Designing a minibinder for a DUF1232 domain-containing protein

How can a small protein cover a surface where oily side chains lie among charged and hydrogen-bonding groups? Burying hydrocarbon is generally favorable, but a polar group taken out of water needs a new partner. A largely helical site on the target, a DUF1232 domain-containing protein from Methanobacteriaceae, poses this problem for a 64-residue minibinder.

Target sequence: MAYVFKDFYELLKENLDSFEGEYDKFIDFGPDLFNLLTKLLNEEFLSSDDRMMVNSAIAYFVAPYDVIPEQIYGPYGYVDDIFISCYVLLNIGESYGFSLLEEIWDDQLPNLEETLNLCYNKSKKIVGKDKKEILRYGGLIE

Starting binder: NALEELIMNDLLSIYRRRVSPAEEFRKEVEGRGMTKEDEEKLKKMQERAKKLLDFIKKQFGLNQ

Here is the predicted structure of the unmutated complex.
């Protein structure tokens, strides 16, 4: 399981590492958030509804809904992925407490809850009016 | 194993939810006369769903 998703994680990292240009550095957390989502699938505390939410975020990374399609280049193509991932992870953290997520979060990265709030707020501002459409496409809201 | 099957079934359910709107849109536009803009929209909807299905097939060794 974790090995199979590892190939996609590495693709995300490579795409960011190969980009030549400036971008808002919160986007660098994208692969780390994907990795957390995939590790979370192994956790016994998740209900089936929460597992579905996690898989919805993973599916979005793989095949994103491209609201502004042909002109999205480079790292900003991950902003809606980060938005939906933070939405899911914040909901799970609020339901179960963030300490369970922090146990699987990389301890060399900044504090998880602070990182999630930072990335959520920045990505939400960038996606703006499209946030409900993104969440609805992900099956996270009606 | 059992966990892999649950995860695969979640992803397949998500795939099916992406296919239904594409099928409904296709029927609508065929009924009223499909424009080139309609064809492009339909193609994008189908491509997004196919991307997810291809990922599922690759991750779980499926051939469908």
């Amino acid at each position: 399981m974790a090995y199979v998703f590892k190939d996609f994680y590495e693709l995300l990292k490579e795409n960011l590492d190969s980009f030549e240009g400036e971008y808002d550095k919160f986007i660098d957390f994208g692969p780390d958030l994907f990795n957390l989502l995939t590790k979370l699938l192994n956790e016994e505390f998740l209900s089936s509804d929460d597992r579905m939410m996690v898989n919805s975020a993973i599916a979005y990374f793989v095949a994103p809904y491209d609201v502004i399609p042909e002109q999205i280049y480079g790292p900003y193509g991950y902003v809606d992925d980060i938005f939906i991932s933070c939405y899911v992870l914040l909901n799970i953290g609020e339901s179960y407490g963030f300490s369970l997520l922090e146990e699987i979060w990389d301890d060399q990265l900044p504090n998880l809850e602070e990182t999630l709030n930072l990335c959520y707020n920045k990505s939400k501002k960038i996606v703006g009016k499209d946030k409900k459409e993104i969440l609805r496409y992900g099956g996270l809201i009606e | 194993n059992a966990l892999e099957e649950l995860i695969m079934n979640d992803l397949l359910s998500i795939y099916r939810r992406r296919v239904s709107p594409a099928e409904e849109f296709r029927k609508e536009v065929e009924g009223r006369g499909m424009t080139k803009e309609d064809e492009e929209k339909l193609k994008k909807m189908q491509e997004r769903a196919k991307k997810l299905l291809d990922f599922i097939k690759k991750q779980f060794g499926l051939n469908q």

All structures and binding effects here come from building and assessing computer models, and none is measured.

The binder's first helix runs past target L41, R51, M52, N55 and A59 toward Y137. Its second helix meets target V4, F5, F8 and the stretch from A59 to Y65. Every replacement is in the binder, and each mutant is compared with its parent, the best design so far.

1. What does L11→Q do in the first helix, where leucine rests against target N55? The modelled interface deteriorates sharply, and the mutant cannot be placed reliably on the target. Although glutamine could in principle hydrogen-bond with asparagine, this position probably needs a nonpolar surface. The starting design remains the parent.

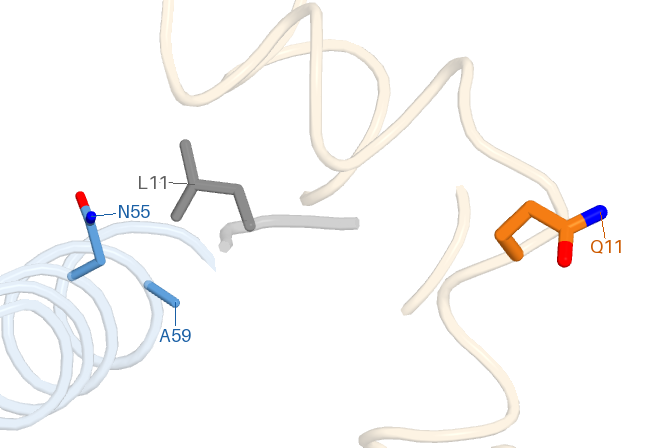
L11→Q is overlaid on the parent's pose near target N55 and A59, with the old side chain gray, the new one orange and target residues blue. These views use one predicted model apiece and draw its polar contacts as dashes; some don't hold up in repeat predictions, and the text doesn't count them.

2. How do L3→V and I7→M fare together, early in the first helix, where L3 grazes target L41 and N42 and I7 lies against target L41? Predicted binding is greatly reduced, and both are dropped. V3 still brushes target L41 and M7 meets target M1 and L41, but binder L6 loses its contact with target R51. The pair may shift how this end of the helix sits.

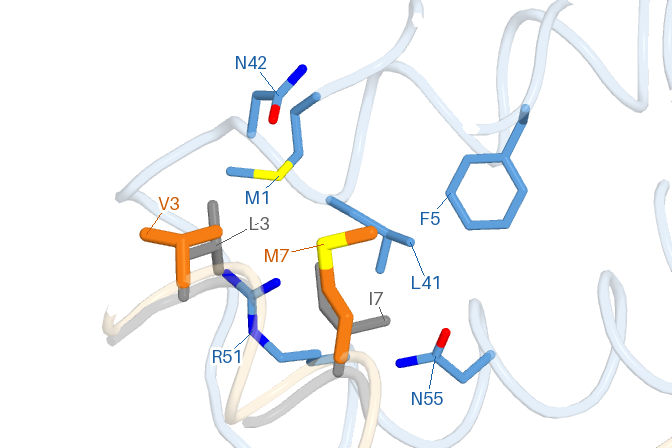
L3→V and I7→M are shown with target M1, F5, L41, N42, R51 and N55.

3. What follows from D10→Y, given that this first-helix aspartate forms a salt bridge with target R51, hydrogen-bonds to N55 and lies against M52 and N55? The predicted effect is strongly negative, so D10 stays. No dependable binding geometry emerges. Tyrosine removes the charge that complements the target's arginine, and its ring is probably too large for the space.

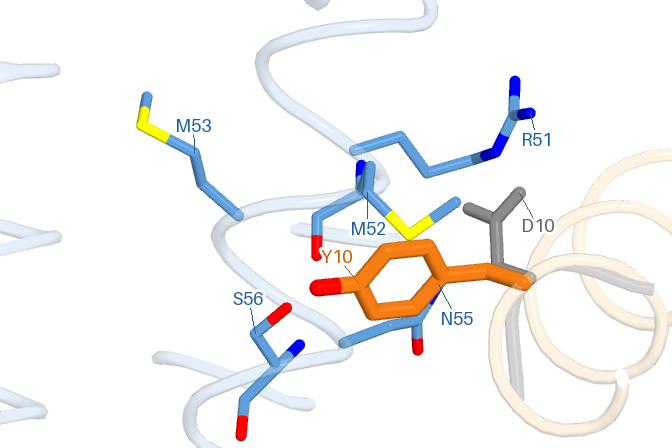
D10→Y is superimposed on the parent's pose beside target R51, M52 and N55.

4. What happens when I7→M is made alone, changing the side chain that meets target L41? It is predicted to destabilize the complex severely and is discarded. The mutant's placement is uncertain, but the result shows that methionine is unfavorable even without L3→V. A long, flexible chain may be a poor substitute for isoleucine's compact, branched shape.

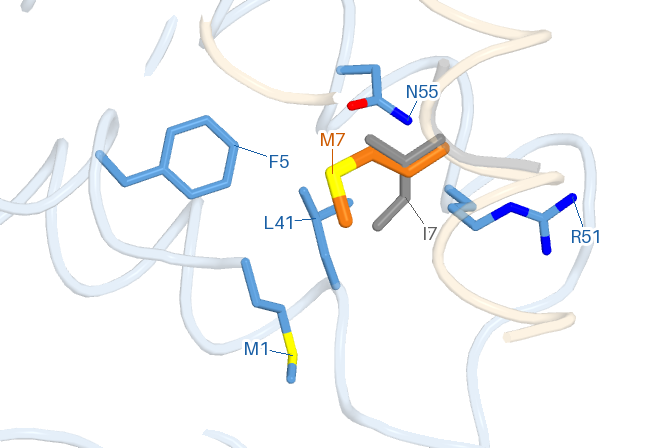
I7→M appears among target M1, F5, L41, R51 and N55.

5. How does the first helix respond to D10→N with L11→K, where D10 pairs with target R51 and both residues touch target N55? The modelled interface deteriorates greatly, with no convincing arrangement of the two proteins, and the parent stands. Asparagine cannot form the salt bridge, while lysine brings a positive charge into the neighborhood of the target's arginine. Either could account for the loss.

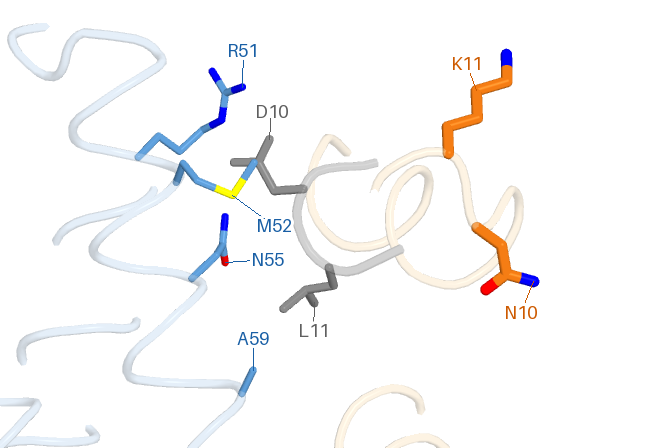
D10→N and L11→K are laid over the parent's pose with target R51, M52, N55 and A59.

6. What comes of L52→I in the second helix, which exchanges the leucine against target A59 for its isomer? Predicted binding is much reduced, and leucine is retained. Yet I52 touches target A59, V62 and A63, and binder Q59 gains a hydrogen bond to the backbone of target M1. These contacts do not explain the result. One possibility is that branching closer to the backbone suits this helix less well.

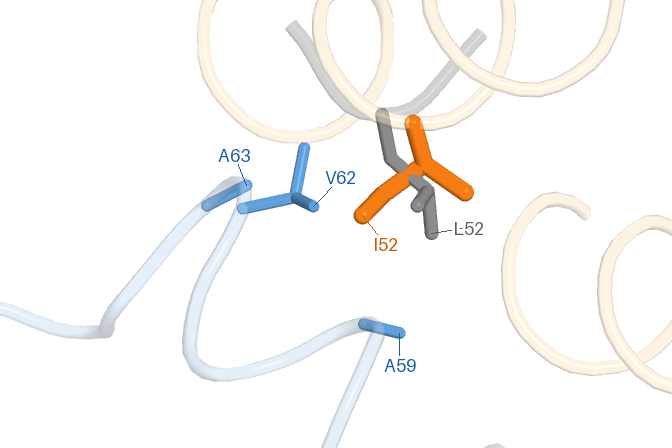
L52→I is drawn beside target A59, V62 and A63.

7. What is the effect of combining R18→L and R48→I? In the first helix, R18 hydrogen-bonds to the backbone of target A63 and to Y137, which it also leans on; in the second, R48 meets target Y65. The pair is predicted to destabilize the complex substantially, and neither is kept. L18 touches target Y137 without the hydrogen bonds, I48 meets target A63 instead of Y65, and binder K51 loses target A63. The shorter side chains may cover this region poorly, though their separate effects are unknown.

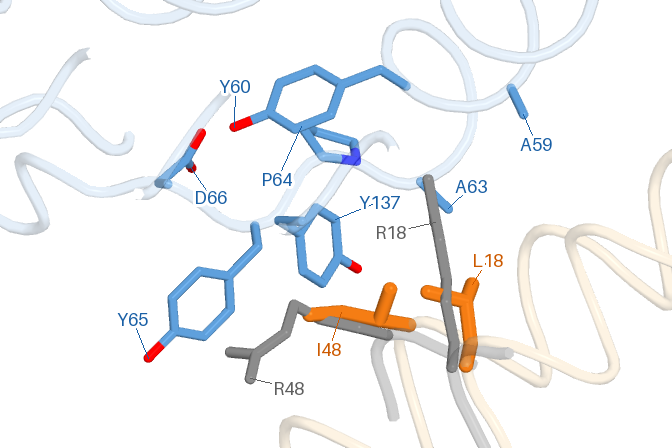
R18→L and R48→I are shown with target A63, P64, Y65 and Y137.

8. How does I14→F play out in the middle of the first helix, where isoleucine nestles among target M52, N55, S56 and A59? A large negative effect is predicted, so I14 remains. The model finds no trustworthy position for the mutant. Both side chains are hydrophobic, which suggests that the rigid ring is the wrong size or shape for this hollow.

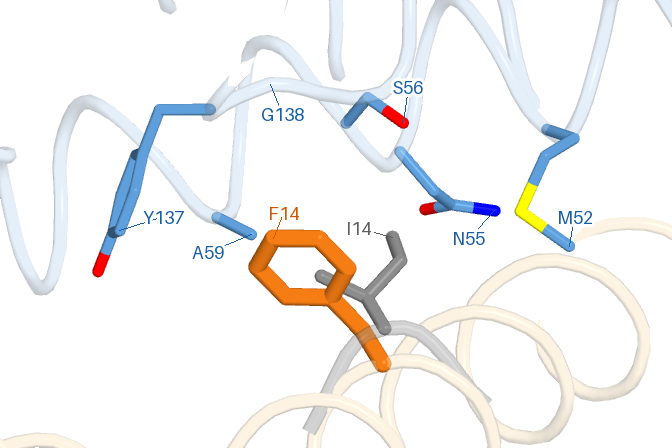
I14→F is overlaid on the parent's pose among target M52, N55, S56 and A59.

9. What if I7→R and L11→H change the first-helix contacts with target L41 and N55, respectively? Predicted binding is sharply reduced, and the parent is kept. How the mutant would sit is unresolved. Burying polar groups in place of hydrocarbon on successive helical turns is probably costly, but the cost cannot be assigned to either replacement.

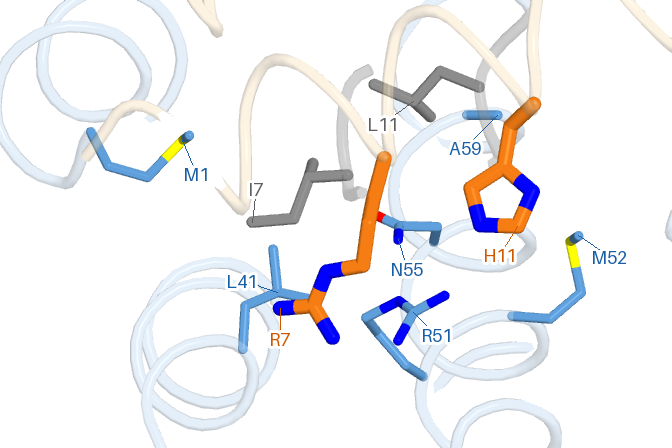
I7→R and L11→H are placed on the parent's pose near target M1, L41, R51 and N55.

10. What does I7→T do at the contact with target L41? The modelled interface deteriorates markedly, leaving no reliable picture of the complex, and isoleucine stays. Threonine branches at the same point but is smaller and carries a hydroxyl. Together with the methionine result, this suggests that the position needs both the shape and the oiliness of isoleucine.

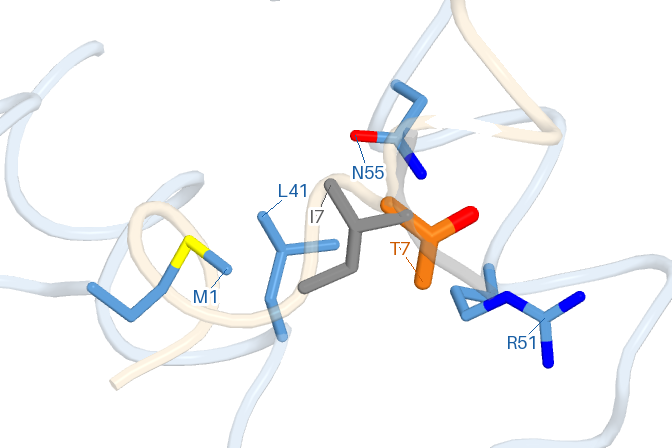
I7→T is superimposed on the parent's pose with target M1, L41, R51 and N55.

11. How does R18→Y fare, replacing the arginine that hydrogen-bonds to target Y137 and the A63 backbone? Predicted binding is improved, and this mutant becomes the parent. Y18 only skims target S56, A59, Y60, A63 and Y137. Elsewhere, binder K44 now meets target Y65 and hydrogen-bonds to the D66 backbone, while binder R48 bonds to the backbone of target A63. The benefit may be indirect, with tyrosine letting the second helix settle against the target's loop.

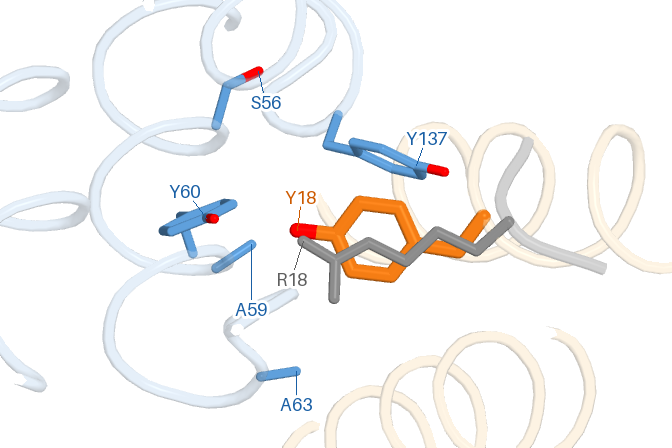
R18→Y appears with target S56, A59, Y60, A63 and Y137.

12. What happens with R48→F, now that R48 hydrogen-bonds to the backbones of target A63 and Y137 and lies against both, as well as P64 and Y65? The predicted effect is heavily negative, and R48 is retained. No well-defined complex results. Phenylalanine offers a broad surface but cannot donate side-chain hydrogen bonds, so it probably leaves the target's backbone carbonyls without a partner.

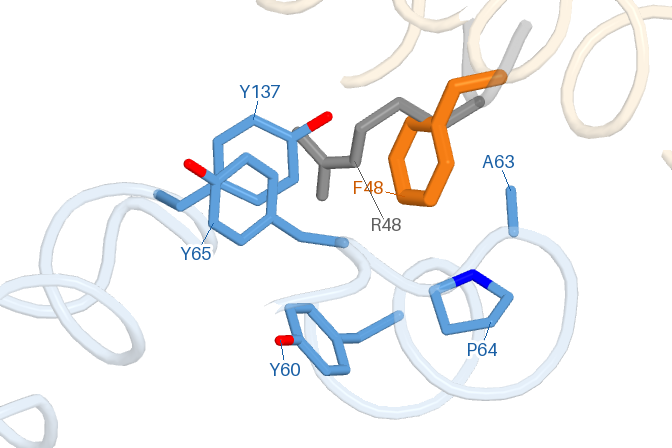
R48→F is shown beside target Y60, A63, P64, Y65 and Y137.

13. What about R17→V, at a first-helix arginine that makes only glancing contact with target M52 and G139? It is predicted to destabilize the complex considerably and is set aside. V17 just brushes target G139, and binder K44 loses its hydrogen bond to the backbone of target D66. These small changes hardly explain so large an effect, although valine's short reach and weak preference for helices may contribute.

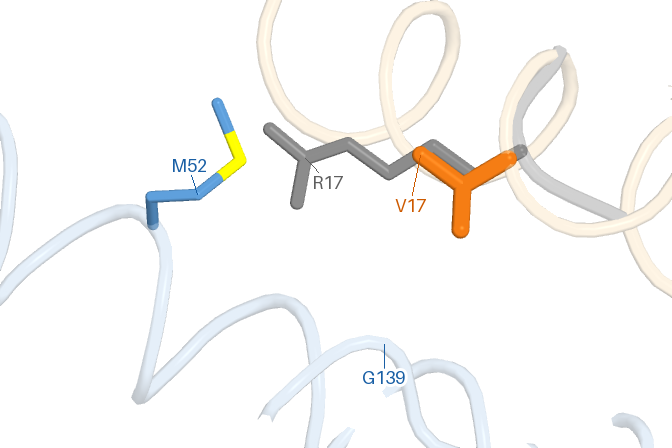
R17→V is drawn with target M52 and G139.

14. What do E4→I and P21→L do at opposite ends of the first helix, where E4 rests on target M1 and P21 has no lasting target contact? The modelled interface improves, and both pass into the new parent. I4 touches target M1 only lightly, while L21 lies against target R136 and Y137. Binder L3 gains contact with target M1, binder R17 settles on target G139, and binder K41 forms a salt bridge with target E133. Binder K44 loses its bond to target D66, and binder Q59 leaves target V4. Exchanging proline for leucine may steady the helix while adding nonpolar contact, but neither replacement is tested alone.

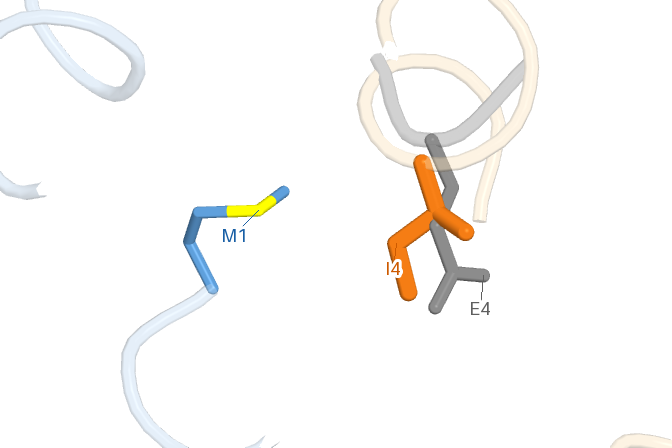
E4→I is shown next to target M1.

15. How does R17→Y turn out in this parent, where R17 lies on target G139 and hydrogen-bonds to the backbones of G139 and I141? The predicted effect is positive, and Y17 is carried forward. It keeps the contact with target G139 and hydrogen-bonds to the backbone of target R136 instead, while binder R48 loses contact with target P64. Unlike valine, both arginine and tyrosine combine length with a hydrogen-bond donor, which may be what this position needs.

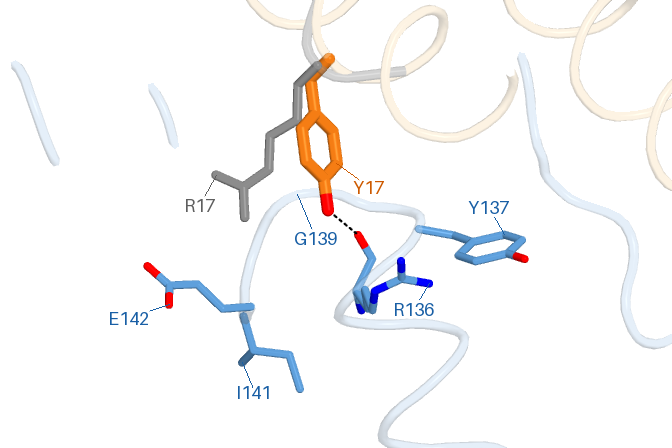
R17→Y appears beside target R136, Y137, G139 and I141.

16. What results from L11→Q with E24→Q, when binder L11 sits against target F5 and N55 and first-helix E24 forms a salt bridge with target R136? Predicted binding is greatly reduced, and the parent stands. The mutant has no clear docking arrangement. L11→Q was damaging alone in the starting design and may be sufficient here, so the cost of removing the E24 charge remains unknown.

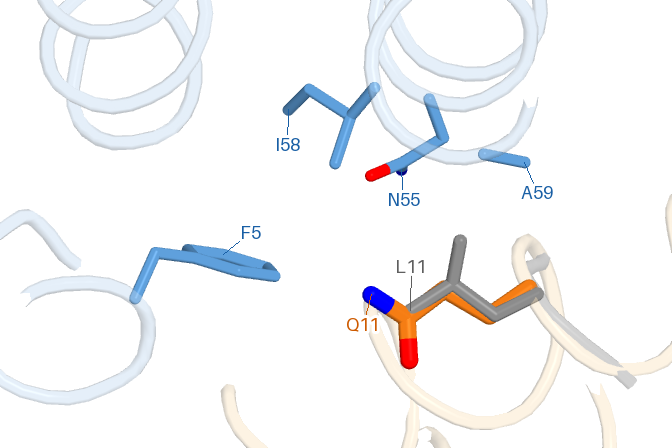
L11→Q is overlaid on the parent's pose near target F5, N55, I58 and A59.

The best design overall carries E4→I, R17→Y, R18→Y and P21→L. Its predicted binding is greatly improved over the start, and its interface is modelled with confidence.

Final binder: NALIELIMNDLLSIYRYYVSLAEEFRKEVEGRGMTKEDEEKLKKMQERAKKLLDFIKKQFGLNQ

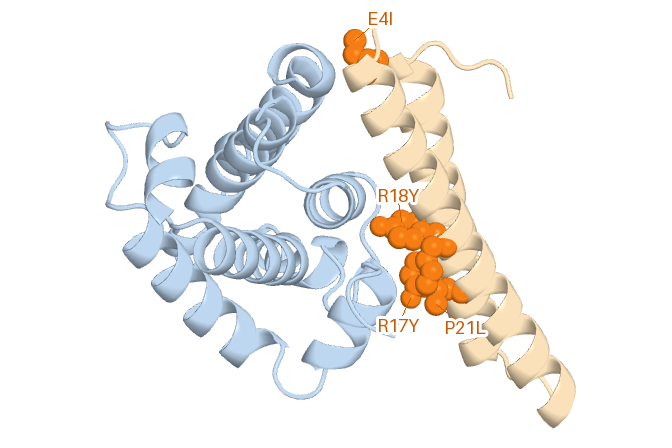
The final complex shows the target in pale blue and the binder in pale orange, with side chains that differ from the start as orange spheres.

For this target, the predictions favor a first helix with closely fitted aliphatic side chains: I7 against target M1 and L41, L11 against target F5 and N55, and I14 among target M52, N55, S56 and A59. Beside them, the small, acidic D10 complements target R51 and N55. In the second helix, they favor L52 over target A59 and an arginine at position 48 to hydrogen-bond with the backbones of target A63 and Y137. Binder F55 covers target F5, F8 and V62, though no alternative is tested there.

Around target R136 to G139, the predictions favor tyrosines at binder positions 17 and 18, the first bonding to the backbone and the second perhaps helping indirectly. Nonpolar L21 on target Y137 and I4 on target M1 are supported as a pair. Salt bridges from binder E24 to target R136 and from binder K41 to target E133 are also present, but their individual value is unknown.

The modelled results argue against polar side chains at binder positions 7 and 11, aromatic rings at 10, 14 and 48, and a short valine at 17. Even methionine at 7 and isoleucine at 52 are strongly disfavored, so the site appears to select for side-chain shape as well as hydrophobicity.